# Computed single-round edits to a 72-residue minibinder for a Bordetella CGNR zinc finger domain-containing protein

The target was a CGNR zinc finger domain-containing protein from Bordetella, possibly one domain of it.

Target sequence: MDNSGGQRWGPESFVGGHPYLDFLNTGGGKTKARDVRGFADWAGLLDWLAAAGQLEPGERAGLQRLAAGRPARAALDRLVAHRENAYEVLAAVAHGLPPPAAGVARLENDLRAALRHATLRLSAPGPGAWRVDAAAAGLDLPRHRLALAAQTLIADGLLPRLRQCEACSWLFLDTSRGGRRRWCSMATCGNRAKARRHYRAQSPAD

Starting binder sequence: RPISYWSSEELAEALRAALRRLRRRRAGGDASDDDDAVLSKLEYMERNFKRYRKSPEGVRAFARRLQELLRS

Predicted starting complex, target first:
């Protein structure tokens, strides 16, 4: 459903196994094509960010206030462009093919931009982290925060597990014991694919 | 013949032949789960072939991936 006023982000929206993949999966999901845009408007994006745990409580109100002061459409379009470019890069990786060089360069530039809007936070004895400065990032806070989340996916050890759903466009990390997970979710794409296979076996012609 | 010598035309023919074979098996009810998994991956390759045929490096990478998928 594309109605932002009625959009609900339940557990089947979060099957990628990594926050960045859950973000990429806000597009597509019905077919092998990227035929679902996901976010109808700024309010719909904020709903997803809250459901995804990508906002601190004060940040939602701040982003709502900034959008009232100027059009948020351009910032939303930049986020969606980032998402679709990153999807094309990572889908190629999931299929064992070289990603498009221009797409890799844009993703790299997006990561650099995110870091320019972030402060390195060090806490002893805990791990350090980059934190996006909400005032500096403004309406691009979501894009920068999500770009930084891509770094943890791209880090050593995770990309060999990256897969594309056999039934739709979504990407996920296969952490199953045998490494043979085929679908983004058994409850949706998996069950539909198994039902279609059963039907073909009963009526093999055509 | 070594994949380093495949033209993009030969690669396209090999991809189409593999797709026809697996689609025929699916239509006839003979396809295994492994056949369906390979078919899904080949369909990604079909949708994206134009990107890879633009350079010899792209053709070679595509050909290696096709060979890998068909060996299993």
């Amino acid at each position: 459903m594309d109605n932002s006023g009625g959009q609900r982000w339940g557990p089947e929206s979060f099957v990628g196994g990594h926050p960045y993949l859950d973000f990429l999966n806000t597009g597509g999901g019905k077919t092998k094509a990227r035929d679902v845009r996901g976010f109808a408007d700024w309010a719909g994006l904020l709903d997803w960010l809250a459901a995804a745990g990508q906002l601190e409580p004060g940040e939602r109100a701040g982003l709502q206030r900034l959008a009232a002061g100027r059009p948020a459409r351009a910032a939303l379009d930049r986020l969606v462009a980032h998402r679709e470019n990153a999807y094309e890069v990572l889908a190629a990786v999931a299929h064992g093919l070289p990603p498009p060089a221009a797409g890799v360069a844009r993703l790299e530039n997006d990561l650099r931009a995110a870091l320019r809007h972030a402060t390195l936070r060090l806490s002893a004895p805990g791990p350090g982290a980059w934190r996006v400065d909400a005032a500096a990032a403004g309406l691009d806070l979501p894009r920068h925060r999500l770009a930084l989340a891509a770094q943890t996916l791209i880090a050593d050890g995770l990309l060999p597990r990256l897969r594309q759903c056999e039934a739709c466009s979504w990407l996920f990390l296969d952490t199953s014991r045998g490494g043979r997970r085929r679908w983004c979710s058994m409850a949706t794409c998996g069950n539909r694919a198994k039902a279609r296979r059963h039907y073909r076996a009963q009526s093999p012609a055509d | 013949r070594p994949i380093s010598y495949w033209s993009s035309e030969e690669l396209a023919e090999a991809l189409r032949a593999a797709l026809r074979r697996l689609r025929r098996r699916r239509a006839g009810g003979d396809a295994s789960d492994d056949d369906d998994a390979v078919l899904s991956k080949l369909e990604y390759m079909e949708r994206n072939f134009k990107r890879y045929r633009k350079s010899p490096e792209g053709v070679r990478a595509f050909a290696r991936r096709l060979q890998e998928l068909l060996r299993s």

Structures and binding changes alike are the output of computational models; none was measured.

Design 1. The edits were D36K and M45K, both in binder helix 2. In the parent sequence, here the starting binder, D36 formed a salt bridge with target R197, while M45 only grazed target L97. The design came out far behind in the prediction, and the parent sequence was kept. The modelled complex was too uncertain for new contacts to be read. A likely reason is charge: K36 would put a positive group where an acid had faced an arginine.

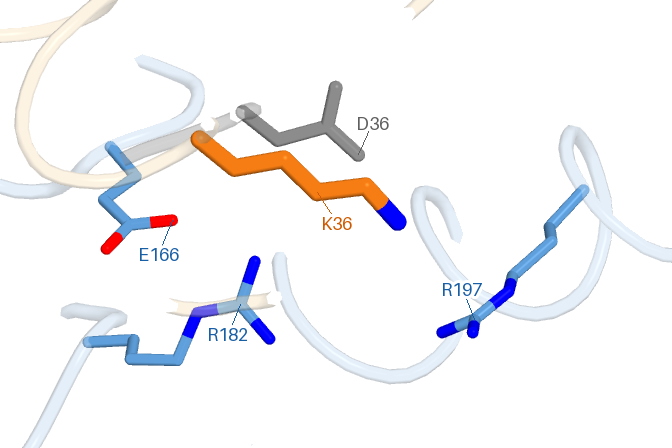
Close-up of D36K with target residues E166, R182 and R197; the old side chain is gray, the new one orange and the target blue. These views use one predicted model apiece and draw its polar contacts as dashes; the text goes by what most predictions agree on, which may be fewer bonds.

Design 2. Three edits were made: R47A and R51Q in helix 2, and R65A in helix 3. R47 lay against target K32 despite their like charges, R51 rested on target P100, and the R65 side chain hydrogen-bonded to the backbone of target H95 while packing on L97. In the prediction this design fell far behind, so the parent sequence stayed. A47 had no lasting contact, Q51 still met P100, and A65 kept only L97. The lost hydrogen bond at 65 may have contributed, since alanine's side chain cannot form one, but the three edits were not separated.

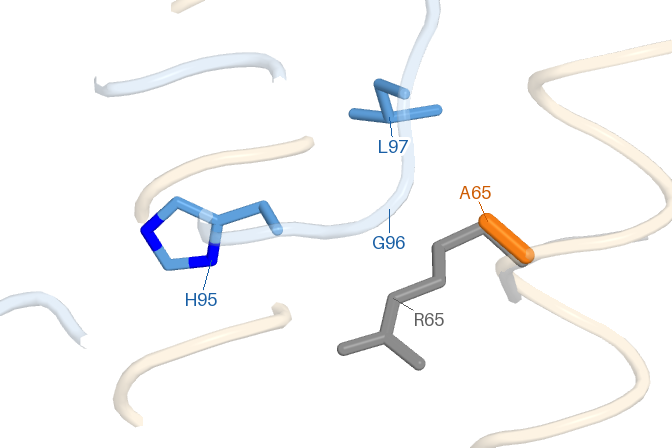
Close-up of R65A with target residues H95, G96 and L97.

Design 3. D36P, K41R and Y52R were introduced together in helix 2. D36 held its salt bridge with target R197, and K41 lightly met target H95. Y52 packed on target L97 and P98, and its side chain hydrogen-bonded to the P98 backbone. The prediction placed the design far behind, and the parent sequence was unchanged. No dependable arrangement of the complex emerged, so the new contacts are unknown. Proline fits poorly inside a helix, which may be part of the explanation.

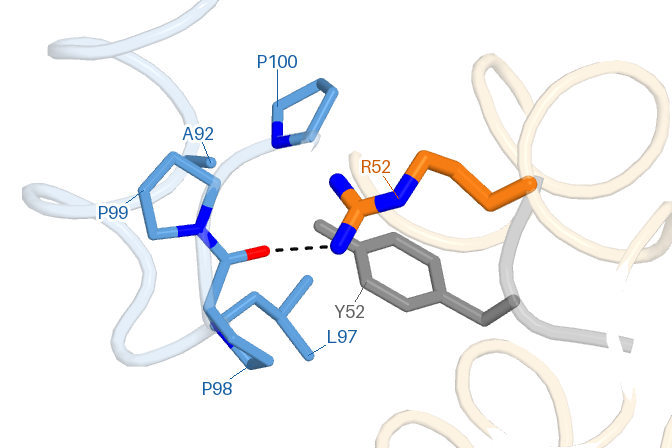
Close-up of Y52R with target residues A92, L97, P98, P99 and P100.

Design 4. The edits were G29M and S32T in the loop before helix 2, and Y52F within that helix. G29 had no lasting target contact, S32 lightly met target R197, and Y52 made the contacts with L97 and P98 described above. Far behind in the prediction, the design was not carried forward. M29 now lay against target R200 and A201, T32 behaved much as S32 had, and F52 kept its packing but lost the hydrogen bond. Phenylalanine has no hydroxyl to replace it, a plausible but unisolated cause.

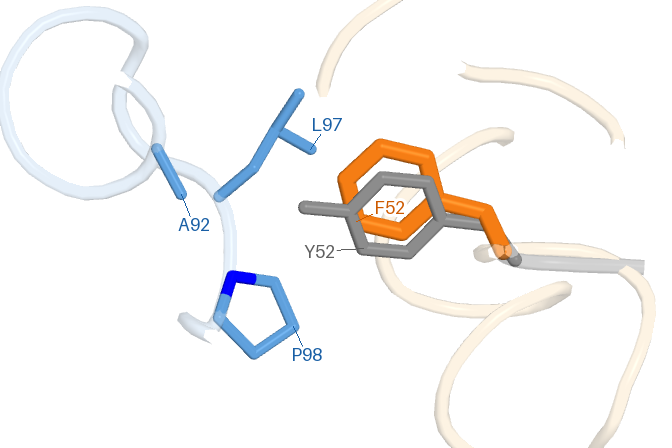
Close-up of Y52F with target residues A92, L97 and P98.

Design 5. S32T was paired with R65Y. S32 touched target R197 only lightly, and R65 bonded to the H95 backbone and packed on L97. The design came out behind in the prediction, and the parent sequence remained. T32 gained a hydrogen bond from its own backbone to R197, and Y65 bonded to H95 and packed on H95 and L97. Binder S40, K41 and F62 also gained contacts, with target K32, H95 and L97 respectively, while binder D34 lost its salt bridge with target R180. The contacts do not clearly explain the result.

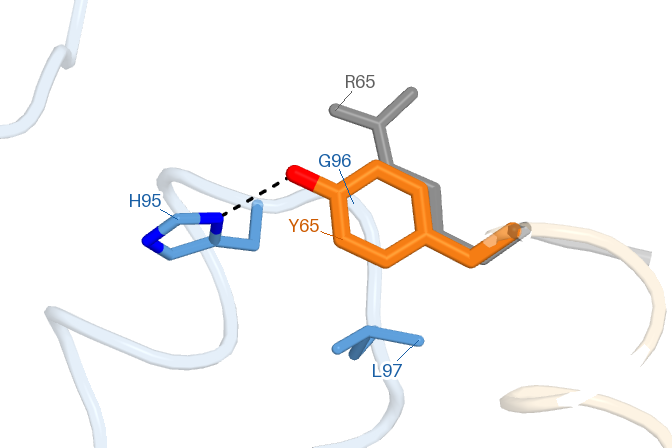
Close-up of R65Y with target residues H95, G96 and L97.

Design 6. The edits were A31V in the loop and D36E in helix 2. A31 gave a backbone hydrogen bond to target R197, the same arginine that D36 held by a salt bridge. The design came out level with the parent sequence in the prediction and did not replace it. V31 lost its lasting contact, while E36 formed a salt bridge with target R200 instead of R197. Glutamate keeps the negative charge, which may be why the change was tolerated.

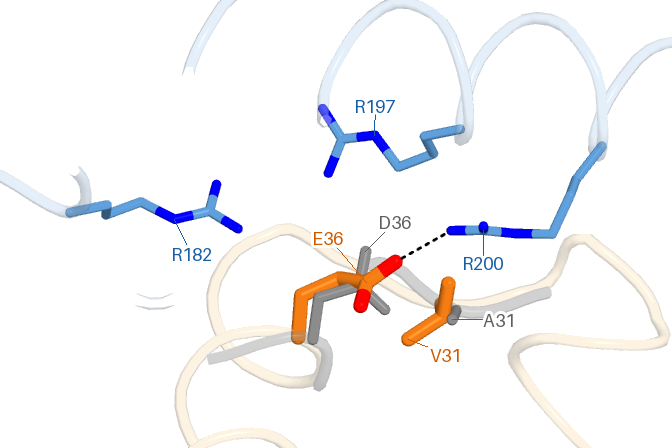
Close-up of D36E and A31V with target residues R182, R197 and R200.

Design 7. G29I, A31L and A37Q were combined. G29 had no lasting contact, A31 supplied its backbone hydrogen bond to target R197, and A37, in helix 2, lightly met target E166 and R182. The prediction put the design far behind, leaving the parent sequence in place. I29 lay against target R200 and A201, L31 lost the hydrogen bond, and Q37 packed on E166 and R182. D36 gained a salt bridge with R182 but also sat near the like-charged E166. Bulk in the loop may have disturbed the fit, though the edits were not tested apart.

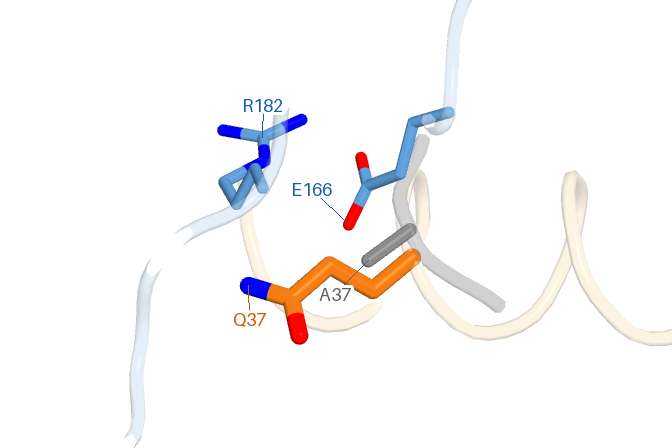
Close-up of A37Q with target residues E166 and R182.

Design 8. The edits were R26A in helix 1 and D33W at the start of helix 2. R26 packed on target R200 despite their like charges, and D33 formed salt bridges with target R182 and R197. This design came out ahead in the prediction and became the parent sequence. A26 touched R200 only lightly. W33 packed on R182, W183, K194 and R197 and gave a backbone hydrogen bond to R182. Elsewhere, D36 gained a salt bridge with R200, and K41 one with E166. Removing the like charge at 26 may have helped, but the pair was not separated.

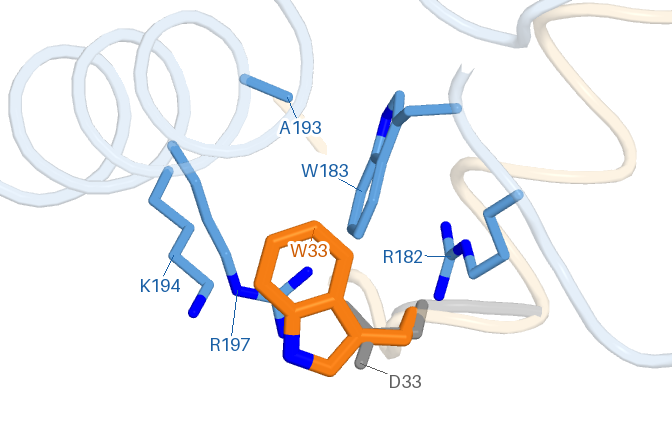
Close-up of D33W with target residues R182, W183, A193, K194 and R197.

Design 9. A26E and K41R were made on the new parent sequence, where A26 lightly met target R200 and K41 held a salt bridge with target E166. The design came out behind in the prediction, and the parent sequence stayed. E26 did form a salt bridge with R200, but D36 lost its own to the same arginine. R41 gave up E166 for a light touch on H95, and R47 moved away from K32. The new acid may simply have competed with D36 for R200.

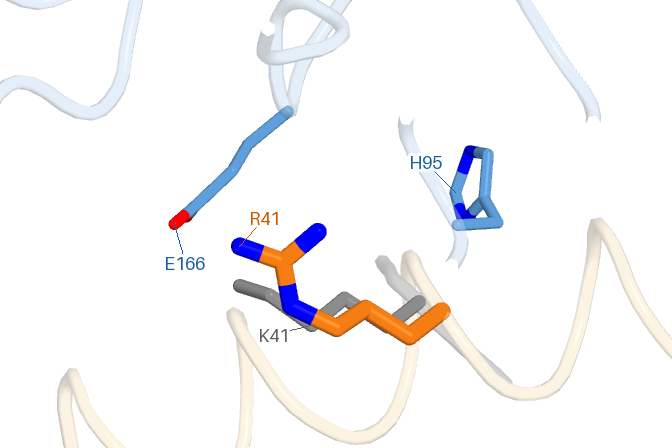
Close-up of K41R with target residues H95 and E166.

Design 10. D36L in helix 2 was combined with A61V in helix 3. D36 now held salt bridges with both R197 and R200 of the target, and A61 packed on target P98. In the prediction the design dropped far behind, so it was set aside. The modelled complex was not reliable enough to describe new contacts. Leucine carries no charge to pair with the two arginines, a likely part of the loss, although A61V was present too.

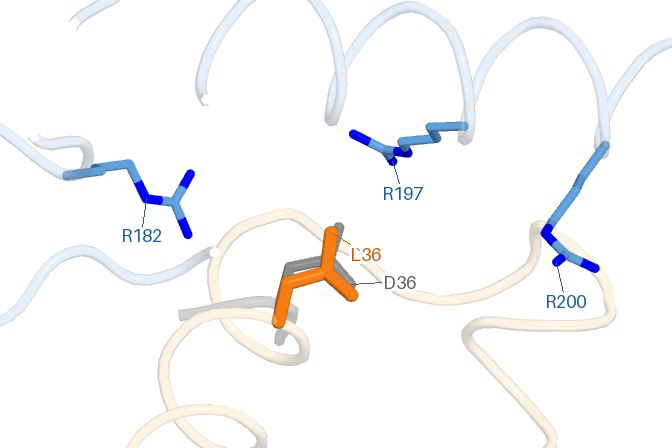
Close-up of D36L with target residues R182, R197 and R200.

Design 11. The edits were G28A in helix 1, and W33D and A37S in helix 2. G28 had no lasting target contact, W33 covered R182, W183, K194 and R197, and A37 lightly met E166 and R182. The design came out ahead in the prediction and became the parent sequence. D33 restored the salt bridges with R182 and R197, S37 hydrogen-bonded to E166, and S32 gained a backbone hydrogen bond to R197. A28 still made no lasting contact. An acid and a small polar group seem to suit this charged area, though the three edits share the credit.

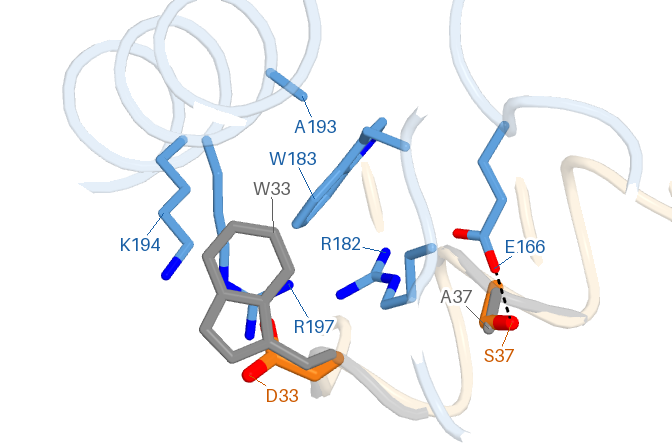
Close-up of W33D and A37S with target residues E166, R182, W183, A193, K194 and R197.

Design 12. Y52R in helix 2 was joined by F62Y in helix 3. Y52 packed on target L97 and P98 and bonded to the P98 backbone, while F62 only brushed L97. The design came out behind in the prediction, and the parent sequence was retained. R52 moved to P100, where R51 lost its packing. Y62 packed on L97, and Y44 gained contact with A92. Arginine lacks the aromatic ring that had covered L97 and P98, which may account for some of the loss.

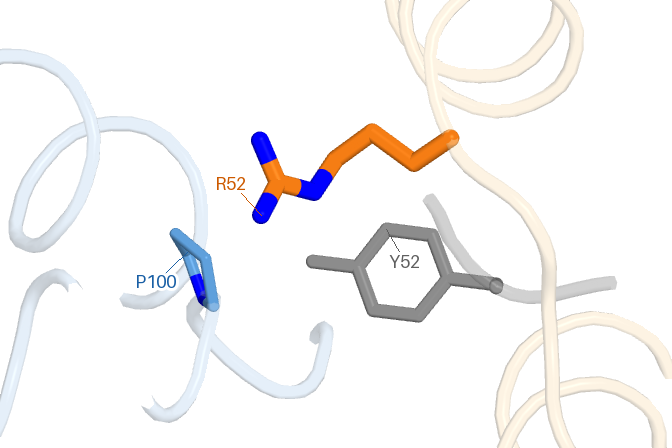
Close-up of Y52R with target residue P100, the old binder laid onto the new pose.

Design 13. The edits were D33N and S40F, both in helix 2. D33 formed salt bridges with target R182 and R197, and the S40 side chain bonded to the E166 backbone and packed on that residue. The design came out level in the prediction, so the parent sequence did not change. N33 kept a hydrogen bond and packing with R197, and F40 packed on H95, Q164, C165 and E166. K41 lost its salt bridge with E166, and R47 its contact with K32. The added aromatic packing may have offset these losses.

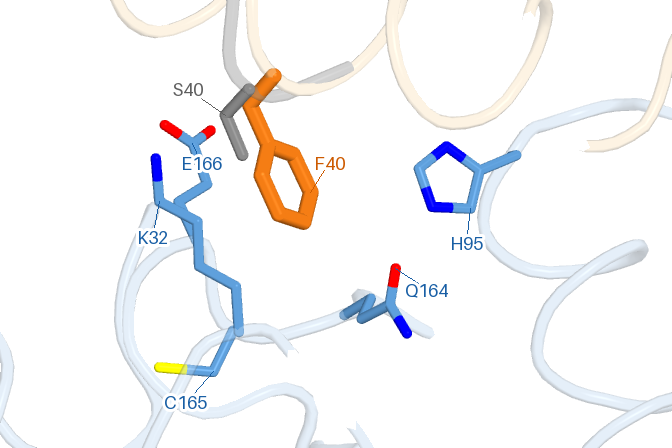
Close-up of S40F with target residues K32, H95, Q164, C165 and E166.

Design 14. W6F, in the loop near the start of the chain, was paired with N48H in helix 2. W6 had no lasting target contact, and N48 only skimmed target E88. The design came out ahead in the prediction and became the parent sequence. F6 still made no lasting contact, and H48 met E88 as lightly as N48 had. The listed contacts do not explain the gain, nor show which edit mattered.

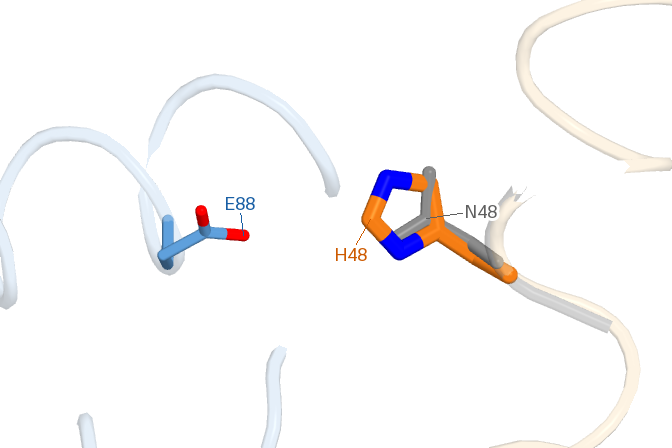
Close-up of N48H with target residue E88.

Design 15. Three edits were made: A27W in helix 1, R51E in helix 2 and A61E in helix 3. A27 lightly met target P204 and A205, R51 held a salt bridge with target E88 and packed on P100, and A61 packed on P98. The design came out behind in the prediction, and the parent sequence stayed. W27 and E51 had no lasting contacts, while E61 remained against P98. At 51, the reversed charge could no longer pair with E88, a probable contributor.

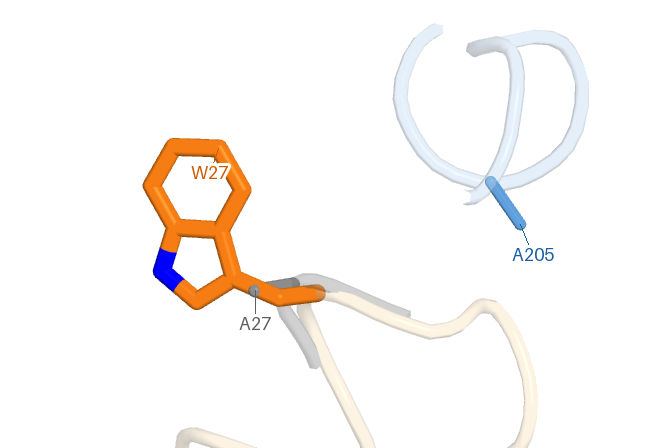
Close-up of A27W with target residue A205.

Design 16. D33P and K41F were made in helix 2. D33 formed salt bridges with target R182 and R197, and K41 formed one with target E166. The design came out far behind in the prediction and was not adopted. P33 only grazed the two arginines, and F41 packed on H95. S32 lost its backbone hydrogen bond to R197, and S40 its bond to the E166 backbone. Both edits removed charges that had been paired, which probably weakened the modelled interface.

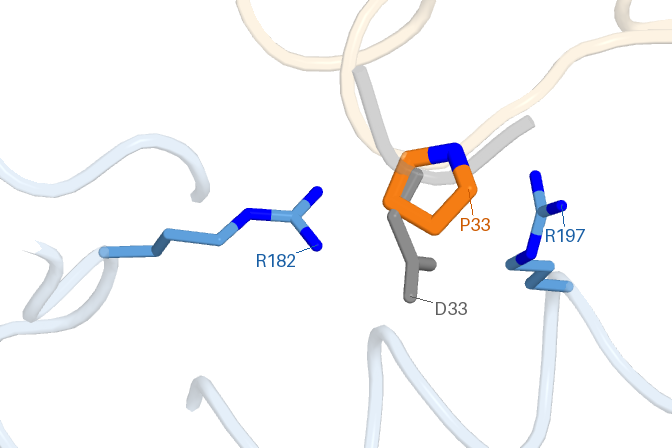
Close-up of D33P with target residues R182 and R197.

The best design overall was therefore design 14, which came out far ahead of the starting binder in the prediction. It differs by W6F, R26A, G28A, A37S and N48H.

Final binder sequence: RPISYFSSEELAEALRAALRRLRRRAAAGDASDDDDSVLSKLEYMERHFKRYRKSPEGVRAFARRLQELLRS

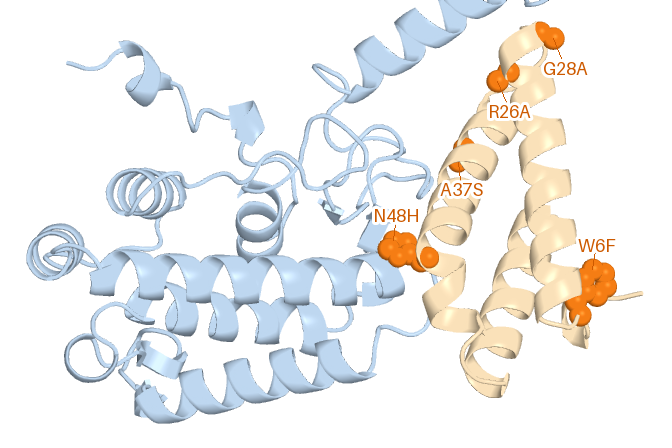
The whole final complex, with the target pale blue, the binder pale orange and the side chains that differ from the start as orange spheres.

The predictions favor a binder that meets the target's arginines, R182, R197 and R200, with acids. Binder position 36 seems to need a negative charge: aspartate was kept, glutamate came out level, and designs with lysine, proline or leucine fell far behind. Position 33 was more permissive, since aspartate and tryptophan both appeared in designs that moved ahead and asparagine in one that came out level; proline looks best avoided. Near target E166, small polar serines at 37 and 40 and a lysine at 41 fit well, although phenylalanine at 40 was tolerated. Against target L97 and P98, tyrosine at 52 is favored, as it offers both a ring and a hydroxyl; neither phenylalanine nor arginine matched it. Arginine at 65 and a small alanine at 61 also look worth keeping, as does arginine at 51, near target E88 and P100. At 26, alanine is favored over arginine or glutamate beside R200, and bulky side chains at 29 appeared only in designs that fell far behind. Nearly all these lessons carry doubt, because every design combined at least two edits.